# Antibody Fv variants against an excisionase-family DNA binding domain

The target is an excisionase-family DNA binding domain from Eggerthellaceae.

Target sequence: MLSTKEAATRLGVSEPRVRAMLNKHVLEGTKIGRTWAVSEQSVENRMHTRPSAGRPRKDSSTAPAAPSYDIEAARRLYRECRATLSGTFNSAFLDQAESKEEEDFYVAVSTFFLQKRQQELIEQGVF

Starting antibody heavy chain (HC) and light chain (LC), each numbered sequentially: VH: QVQLVQSGAEVKKPGASVKVSCKAFGYSFTDFLMHWVRQAPGQGLEWVGWIFPALGITNYAQKFQGRVTMTRDTSISTAYMELSRLRSDDTAVYYCARLSLSAFPSPIWGQGTMVTVSS VL: DIQMTQSPSSVSASVGDRVTIACRASESVSLAFNWYQQRPGKAPQLLIYAFRRLQSGVPSRFSGSGSGTDFTLTINSLQPEDFATYYCQQANVFRATFGGGTKLEIK

In silico complex, binder last:
């Protein structure tokens, strides 16, 4: 996860522009208290969203090496993260992490989904 | 400085009601749940419920359903907890707290309000 | 509601000892599983969040571990300032539940 300053630097825009993009859902992120945590993958996707835009796809289903910033690849990763890291979270994921960075990733993403779910239910009046 | 300041100690008779206040300083009162937690003398922490100040929505522990009412006044950043039909085992320190689902935002506890219920 | 069972209810130990406090949840908990320290006459203070992550300013002699429904708080090399009561706490999306507490007394 990136700060708005780090995201602005990578995108070559101002921090207010990054916040506007977050509010419009052009960038993905979560607001943790008063601070935005910006998805690093969302920033990378925005930077390189169509690196092969001028290349027609062949009839073959084996398009080689689709760029990592393809929006469909990003959506798959989002869905997989939501399926695995939302809801009931087992501390075994933290015990089995192979690095501090991997552990930090699990905590950050799971926190995002917990806070998002709480916010949604409060806004809907469901308890 | 971020803090929660509670009203003073109360002495009540059985059958009465008590209303404890909790004033928030240094953060956006309406953005976060306000929890109430009590602690009887020599006992553990017991969750009473929460209020969401922006909407006034509440959620109470089953044990307190029908006896507790949580309200707030957003114009003075103050939450209230009223407990009715008091009995001697309601004697406790009552805390307001901004708790979180994780570390963010950091939790803040009020100083506590002693409520003594005695004949 | 998820019930939290904490053991032991009290421990007497010496400075320098290693102390382990257990907490069992009646069902699996979310990431919001925390440990609190409460010193006499004070409000509780967050010690560990997300099962095992130390809150800022908490000494490294404190650690959390566990999985599923069984969790532990460990204090390595007990210090005089660690005399306190310790609570585990879980919060699902809406409701919080605390363990019964473990009072740590230093000999």
């Amino acid at each position: 996860m990136l700060s708005t300053k780090e995201a602005a630097t990578r995108l070559g825009v101002s921090e207010p522009r990054v916040r506007a993009m977050l509010n419009k859902h052009v960038l993905e992120g979560t607001k943790i208290g008063r601070t935005w945590a910006v998805s690093e993958q969302s920033v990378e996707n925005r930077m390189h969203t169509r690196p092969s835009a001028g290349r027609p796809r062949k009839d073959s289903s084996t398009a080689p090496a689709a760029p990592s910033y393809d929006i469909e690849a990003a959506r798959r990763l989002y869905r997989e993260c939501r399926a695995t890291l939302s809801g009931t979270f087992n501390s075994a994921f933290l015990d089995q992490a192979e690095s501090k960075e991997e552990e930090d990733f699990y905590v950050a993403v799971s926190t995002f989904f917990l806070q998002k779910r709480q916010q949604e239910l409060i806004e809907q009046g469901v308890f | 400085q971020v803090q929660l300041v509670q009203s003073g100690a109360e002495v009540k008779k059985p059958g009465a009601s008590v209303k404890v206040s909790c004033k928030a300083f240094g953060y956006s009162f309406t953005d976060f749940l306000m929890h109430w937690v009590r602690q009887a003398p020599g006992q553990g922490l017991e969750w009473v419920g929460w209020i969401f100040p922006a909407l006034g929505i509440t959620n109470y522990a089953q044990k307190f359903q029908g006896r507790v009412t949580m309200t707030r006044d957003t114009s003075i950043s103050t939450a209230y907890m009223e407990l009715s039909r008091l009995r001697s085992d309601d004697t406790a320190v009552y805390y307001c707290a901004r708790l979180s689902l994780s570390a963010f935002p950091s939790p803040i506890w009020g100083q506590g309000t002693m409520v003594t219920v005695s004949s | 509601d998820i019930q939290m069972t904490q053991s032991p209810s009290s421990v007497s130990a010496s400075v320098g000892d290693r102390v382990t406090i257990a907490c069992r949840a009646s069902e699996s908990v979310s990431l919001a599983f925390n440990w609190y320290q409460q010193r006499p006459g004070k409000a509780p203070q967050l010690l560990i969040y997300a099962f095992r992550r130390l809150q800022s300013g908490v000494p490294s002699r404190f650690s959390g571990s566990g999985s599923g429904t069984d969790f532990t708080l460990t204090i390595n090399s007990l210090q005089p300032e660690d005399f306190a009561t310790y609570y585990c706490q879980q919060a699902n999306v809406f409701r919080a539940t605390f363990g019964g507490g473990t009072k740590l007394e230093i000999k």

All structures and effects on binding are computed predictions, plausible at best, and none has been measured.

## HC leucine 101 to threonine and serine 102 to valine

The mutant with HC Thr101 and Val102 scores below the starting design. Both CDR-H3 mutations introduce β-branching, which may restrict the loop, but neither design docks reliably enough for contacts to explain the result.

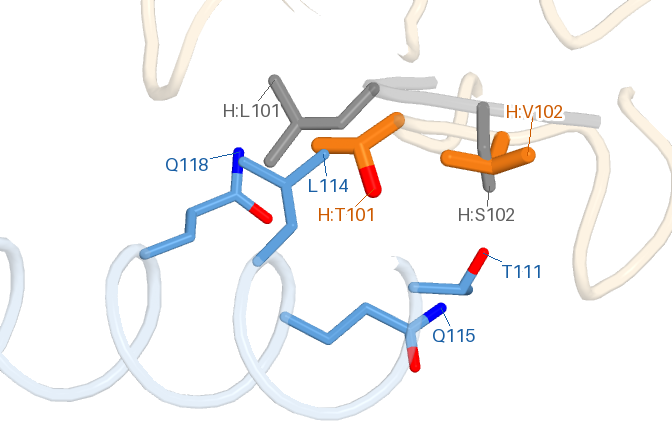
HC leucine 101 to threonine and serine 102 to valine, with old side chains gray, new ones orange, and target Thr111, Leu114, Gln115 and Gln118 blue. Each close-up shows one of several predicted models, with close polar atoms joined by dashes; the description keeps to bonds found in a majority of the models.

## HC serine 28 to tyrosine and LC valine 29 to isoleucine

With HC Tyr28 and LC Ile29, predicted binding is essentially unchanged. The larger side chains in CDR-H1 and CDR-L1 leave the antibody's placement uncertain.

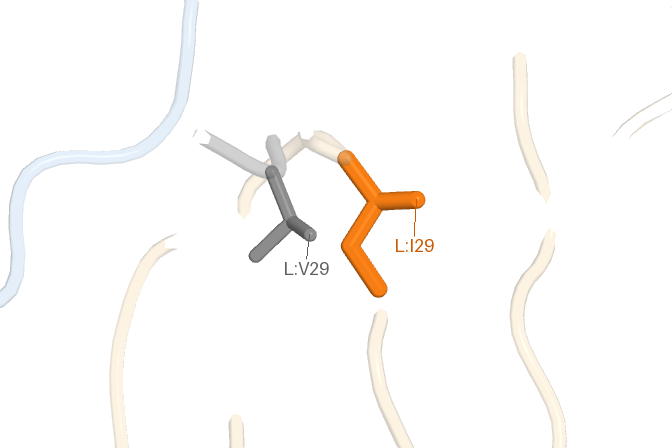
LC valine 29 to isoleucine, with no target residue near enough to show.

## HC alanine 103 to proline

The HC Pro103 mutant scores level with the starting design. Proline restricts the CDR-H3 backbone, but no dependable binding mode emerges.

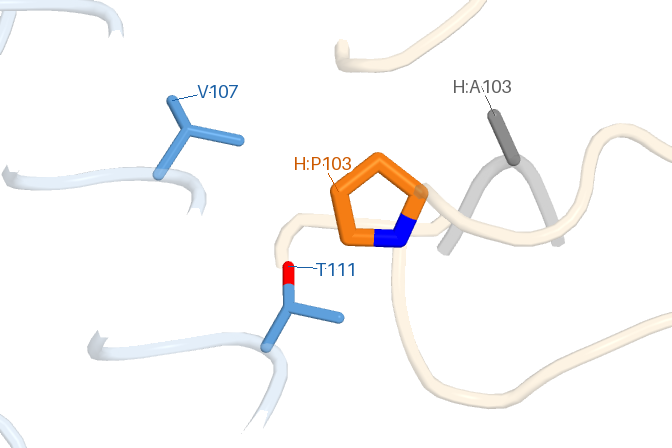
HC alanine 103 to proline, with target Val107 and Thr111.

## LC serine 30 to asparagine

LC Asn30 makes no appreciable difference in silico. The antibody can now be placed, with this CDR-L1 amide against target Leu114, but the starting sequence remains the best design so far.

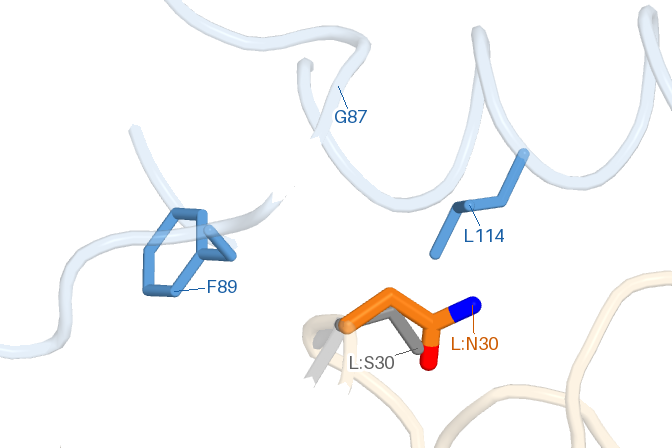
LC serine 30 to asparagine, with target Gly87, Phe89 and Leu114.

## HC leucine 101 to tyrosine and LC arginine 52 to glycine

Combining HC Tyr101 with LC Gly52 roughly matches the starting design. The tyrosine lies against target Leu114 and Gln118, while the CDR-L2 glycine makes no consistent contact. Neither mutation is kept.

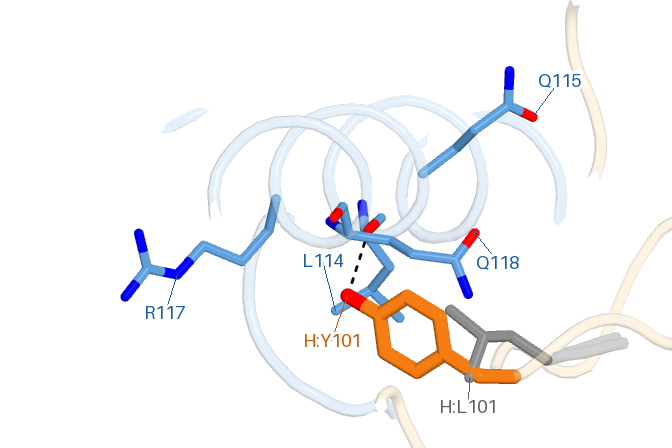
HC leucine 101 to tyrosine, with target Leu114, Gln115, Arg117 and Gln118.

## HC leucine 101 to threonine and LC arginine 52 to asparagine

The mutant with HC Thr101 and LC Asn52 underperforms the starting design in silico, with no reliable contacts to interpret. Both mutants containing HC Thr101 lose ground, suggesting a preference for a larger hydrophobic residue, although neither isolates that mutation.

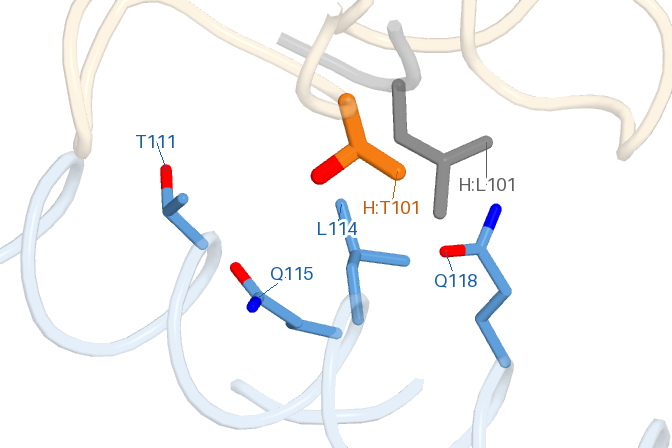
HC leucine 101 to threonine, with target Thr111, Leu114, Gln115 and Gln118.

## LC valine 29 to isoleucine and leucine 31 to isoleucine

LC Ile29 and Ile31 leave predicted binding about where it starts. These conservative mutations preserve the hydrophobic character of CDR-L1, and docking remains unresolved.

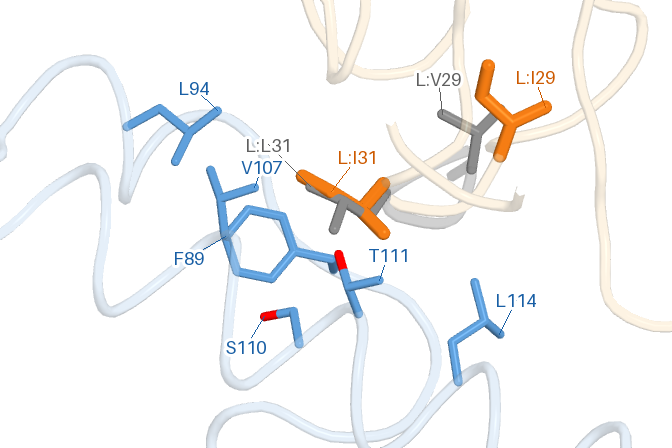
LC valine 29 and leucine 31 to isoleucine, with target Phe89, Val107, Ser110 and Leu114.

## HC isoleucine 57 to leucine and LC serine 30 to tryptophan

The pairing of HC Leu57 and LC Trp30 scores on a par with the starting design. Shifting a methyl branch in CDR-H2 and adding an indole to CDR-L1 yields no settled orientation.

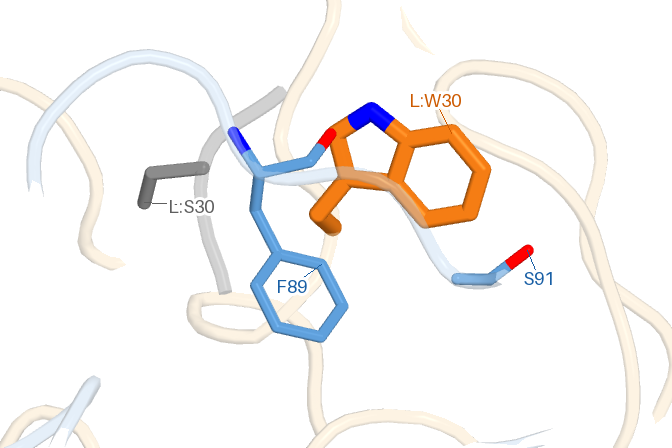
LC serine 30 to tryptophan near target Phe89 and Ser91, with the old binder superimposed on the new pose.

## LC phenylalanine 94 to serine

With LC Ser94, predicted binding is far stronger, and this mutant becomes the best design so far. The antibody now adopts a defined pose in which this CDR-L3 serine only grazes target Phe127. The gain therefore probably comes from removing a rigid, bulky ring that hinders the surrounding loops from seating.

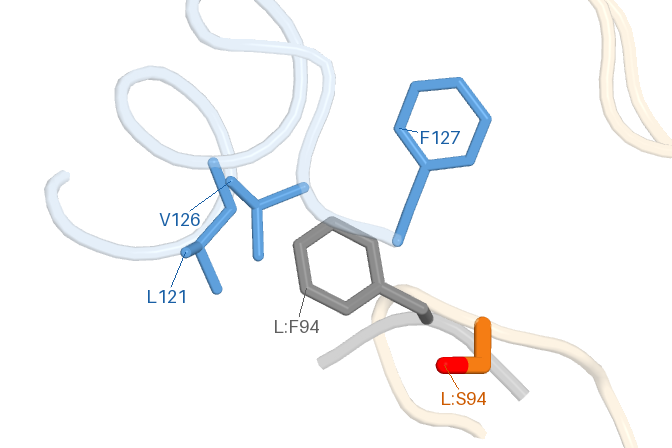
LC phenylalanine 94 to serine, with target Leu121, Val126 and Phe127.

## LC arginine 53 to histidine and serine 94 to methionine

The modelled interface deteriorates with LC His53 and Met94. In CDR-L2, Arg53 forms salt bridges with target Glu103 and Asp104 and rests on Val107, despite the nearby positive charge of target Lys100. The shorter, largely neutral histidine retains only Glu103, through packing and a hydrogen bond.

LC Met94 reaches target Gln118, Leu121, Ile122 and Phe127, while LC Val93 loses Phe127. The lost salt bridges may outweigh the added packing, or methionine may itself crowd the loop.

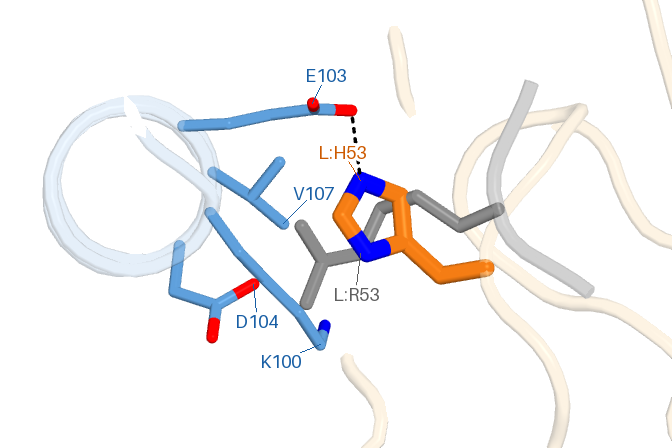
LC arginine 53 to histidine, with target Lys100, Glu103, Asp104 and Val107.

## HC tryptophan 50 to phenylalanine

HC Phe50 gives weaker predicted binding than the best design so far. The CDR-H2 tryptophan spans target Ile122 and Phe127, whereas phenylalanine reaches only Phe127, suggesting that this hydrophobic patch needs the larger ring. Contacts also shift elsewhere: some form, but HC Ser102 loses its hydrogen bond to target Gln115.

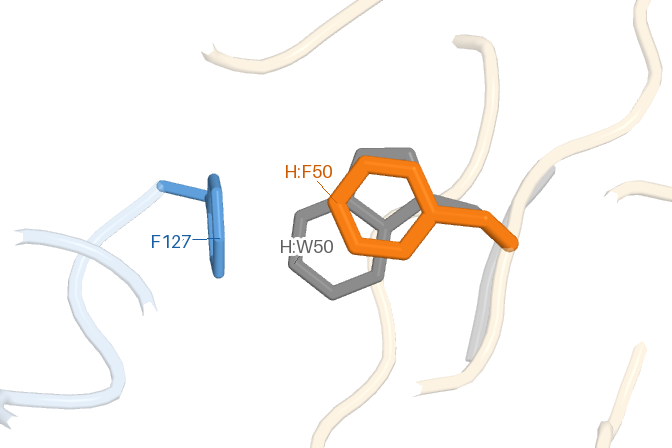
HC tryptophan 50 to phenylalanine near target Phe127, with the old binder superimposed on the new pose.

## LC serine 28 to tyrosine and valine 93 to leucine

The mutant with LC Tyr28 and Leu93 scores far below the best design so far. LC position 28 touches target Thr88 either way. LC Val93 sits against target Leu121 and Phe127, while leucine keeps Leu121 but exchanges Phe127 for Arg117 and Gln118. The longer side chain may fit poorly against this helix, though the tyrosine could share responsibility.

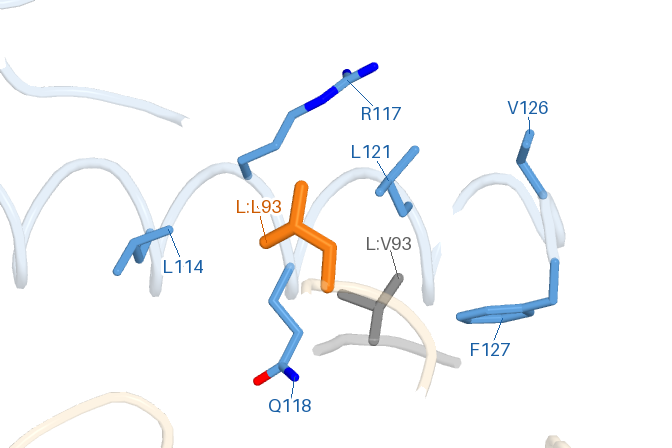
LC valine 93 to leucine, with target Arg117, Gln118, Leu121 and Phe127.

## LC serine 30 to asparagine and leucine 31 to isoleucine

Together, LC Asn30 and Ile31 greatly improve the modelled interface, and both are carried forward with LC Ser94. Asparagine rests against target Leu114, which serine only brushes. Isoleucine keeps leucine's contacts with target Phe89, Val107 and Ser110 and adds Leu114. LC Val29 gains a main-chain hydrogen bond with target Phe89, and HC Leu101 meets target Leu114 and Gln115, although some other HC packing is lost.

Both mutations appear earlier in neutral mutants containing LC Phe94. Their benefit may thus depend on each other, on LC Ser94, or on both.

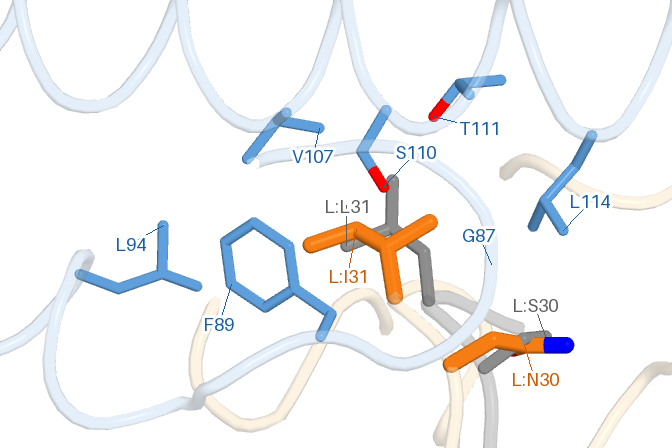
LC serine 30 to asparagine and leucine 31 to isoleucine, with target Phe89, Val107, Ser110 and Leu114.

## HC serine 102 to glycine and LC arginine 52 to lysine

The mutant with HC Gly102 and LC Lys52 outperforms the best design so far in silico and replaces it. Lysine preserves arginine's salt bridges to target Asp95 and Glu103, its packing against Leu94 and its hydrogen bond to that residue's backbone.

HC position 102 contacts the target only lightly in either form, but the backbones of HC Leu101 and Ala103 now hydrogen-bond to target Gln115 and Thr111, respectively, and HC Phe104 reaches target Ala108. Glycine's flexibility may let CDR-H3 settle against the helix, although the two mutations' effects cannot be separated.

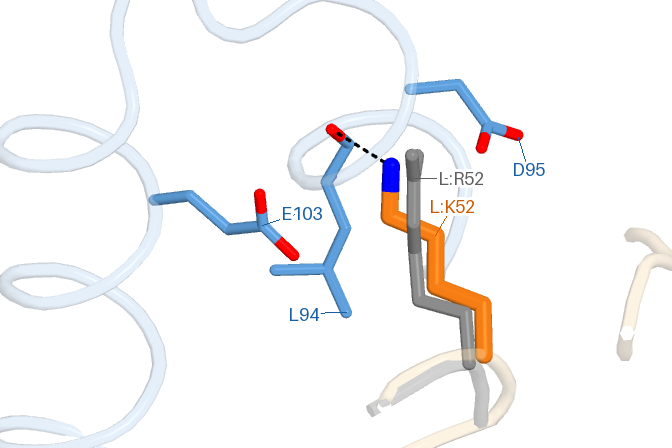
LC arginine 52 to lysine, with target Leu94, Asp95 and Glu103.

## HC phenylalanine 104 to tyrosine

HC Tyr104 scores about the same as the best design so far and is not kept. The ring trades target Ala108 and Thr111 for Val107, while the backbone hydrogen bond to target Gln115 persists. The added hydroxyl appears tolerated.

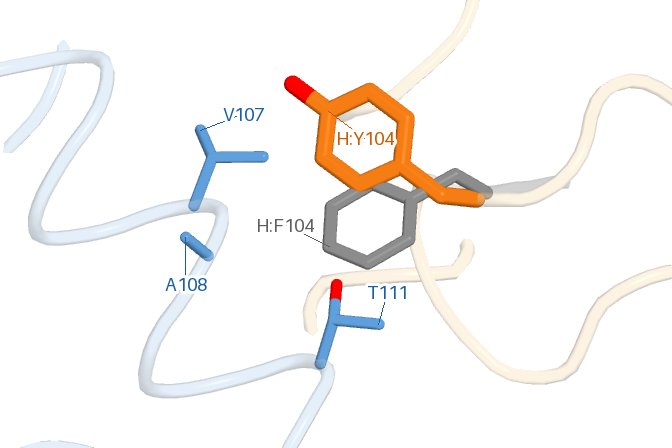
HC phenylalanine 104 to tyrosine, with target Val107, Ala108 and Thr111.

## HC phenylalanine 104 to tyrosine and LC asparagine 92 to phenylalanine

When HC Tyr104 accompanies LC Phe92, predicted binding is far weaker. Tyrosine alone is neutral, which implicates Phe92 or the combination. LC Asn92 only skims target Gln118, whereas phenylalanine lies against Leu114 and Arg117. Neighbouring LC Val93 loses its contact with target Arg117 and its backbone hydrogen bond to Gln118, suggesting that the ring displaces CDR-L3.

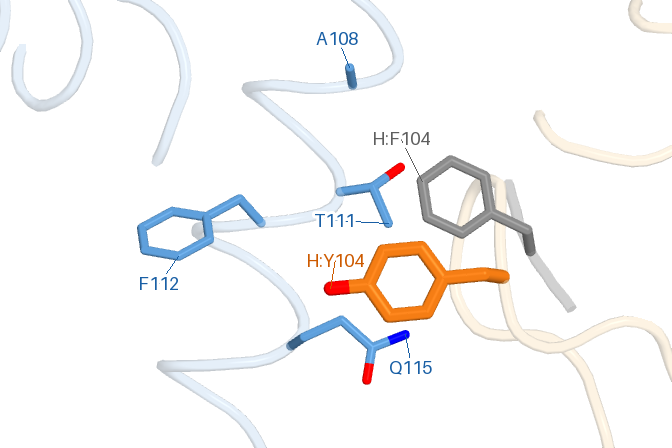
HC phenylalanine 104 to tyrosine, with target Ala108, Thr111, Phe112 and Gln115.

## The best design and what the predictions favor

The best design overall scores far above the start and has a confidently predicted interface. It carries HC Gly102 and LC Asn30, Ile31, Lys52 and Ser94.

Final sequence: VH: QVQLVQSGAEVKKPGASVKVSCKAFGYSFTDFLMHWVRQAPGQGLEWVGWIFPALGITNYAQKFQGRVTMTRDTSISTAYMELSRLRSDDTAVYYCARLSLGAFPSPIWGQGTMVTVSS VL: DIQMTQSPSSVSASVGDRVTIACRASESVNIAFNWYQQRPGKAPQLLIYAFKRLQSGVPSRFSGSGSGTDFTLTINSLQPEDFATYYCQQANVSRATFGGGTKLEIK

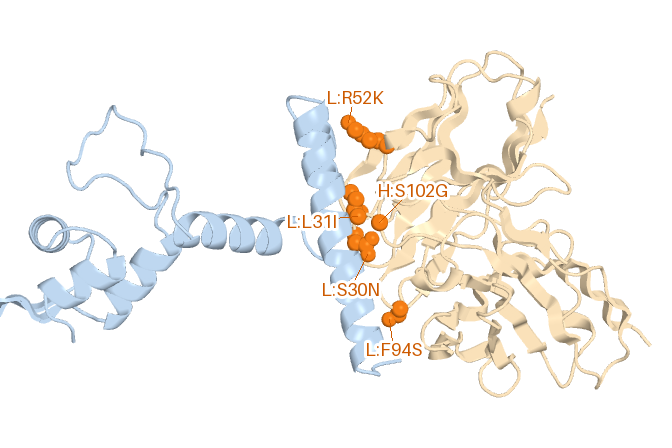
The final complex, with the target pale blue, the binder pale orange and the mutated side chains as orange spheres.

The predictions favor a binder that follows the target's helical surface from Val107 to Ile122 and holds the residues flanking it. At one end, aromatic HC Trp50 and Phe52 cover target Ile122, with the tryptophan extending to Phe127. In the middle, HC Leu101 and Phe104 supply hydrophobic packing, while the backbone around HC Gly102 hydrogen-bonds to target Thr111 and Gln115. Compact LC Val93 fits against target Arg117, Gln118 and Leu121.

Toward the other end, LC Asn30 meets target Leu114, aliphatic LC Ile31 covers target Phe89, and LC Val29 pairs with the Phe89 backbone. Positive side chains at LC 52 and 53 complement target Asp95, Glu103 and Asp104.

The predictions disfavor phenylalanine at LC 94 and probably LC 92, where small polar residues suffice, and a smaller ring at HC 50. Paired mutations argue more tentatively against HC Thr101, LC His53 and LC Leu93. In CDR-L3 especially, extra contacts from a larger side chain can accompany weaker predicted binding.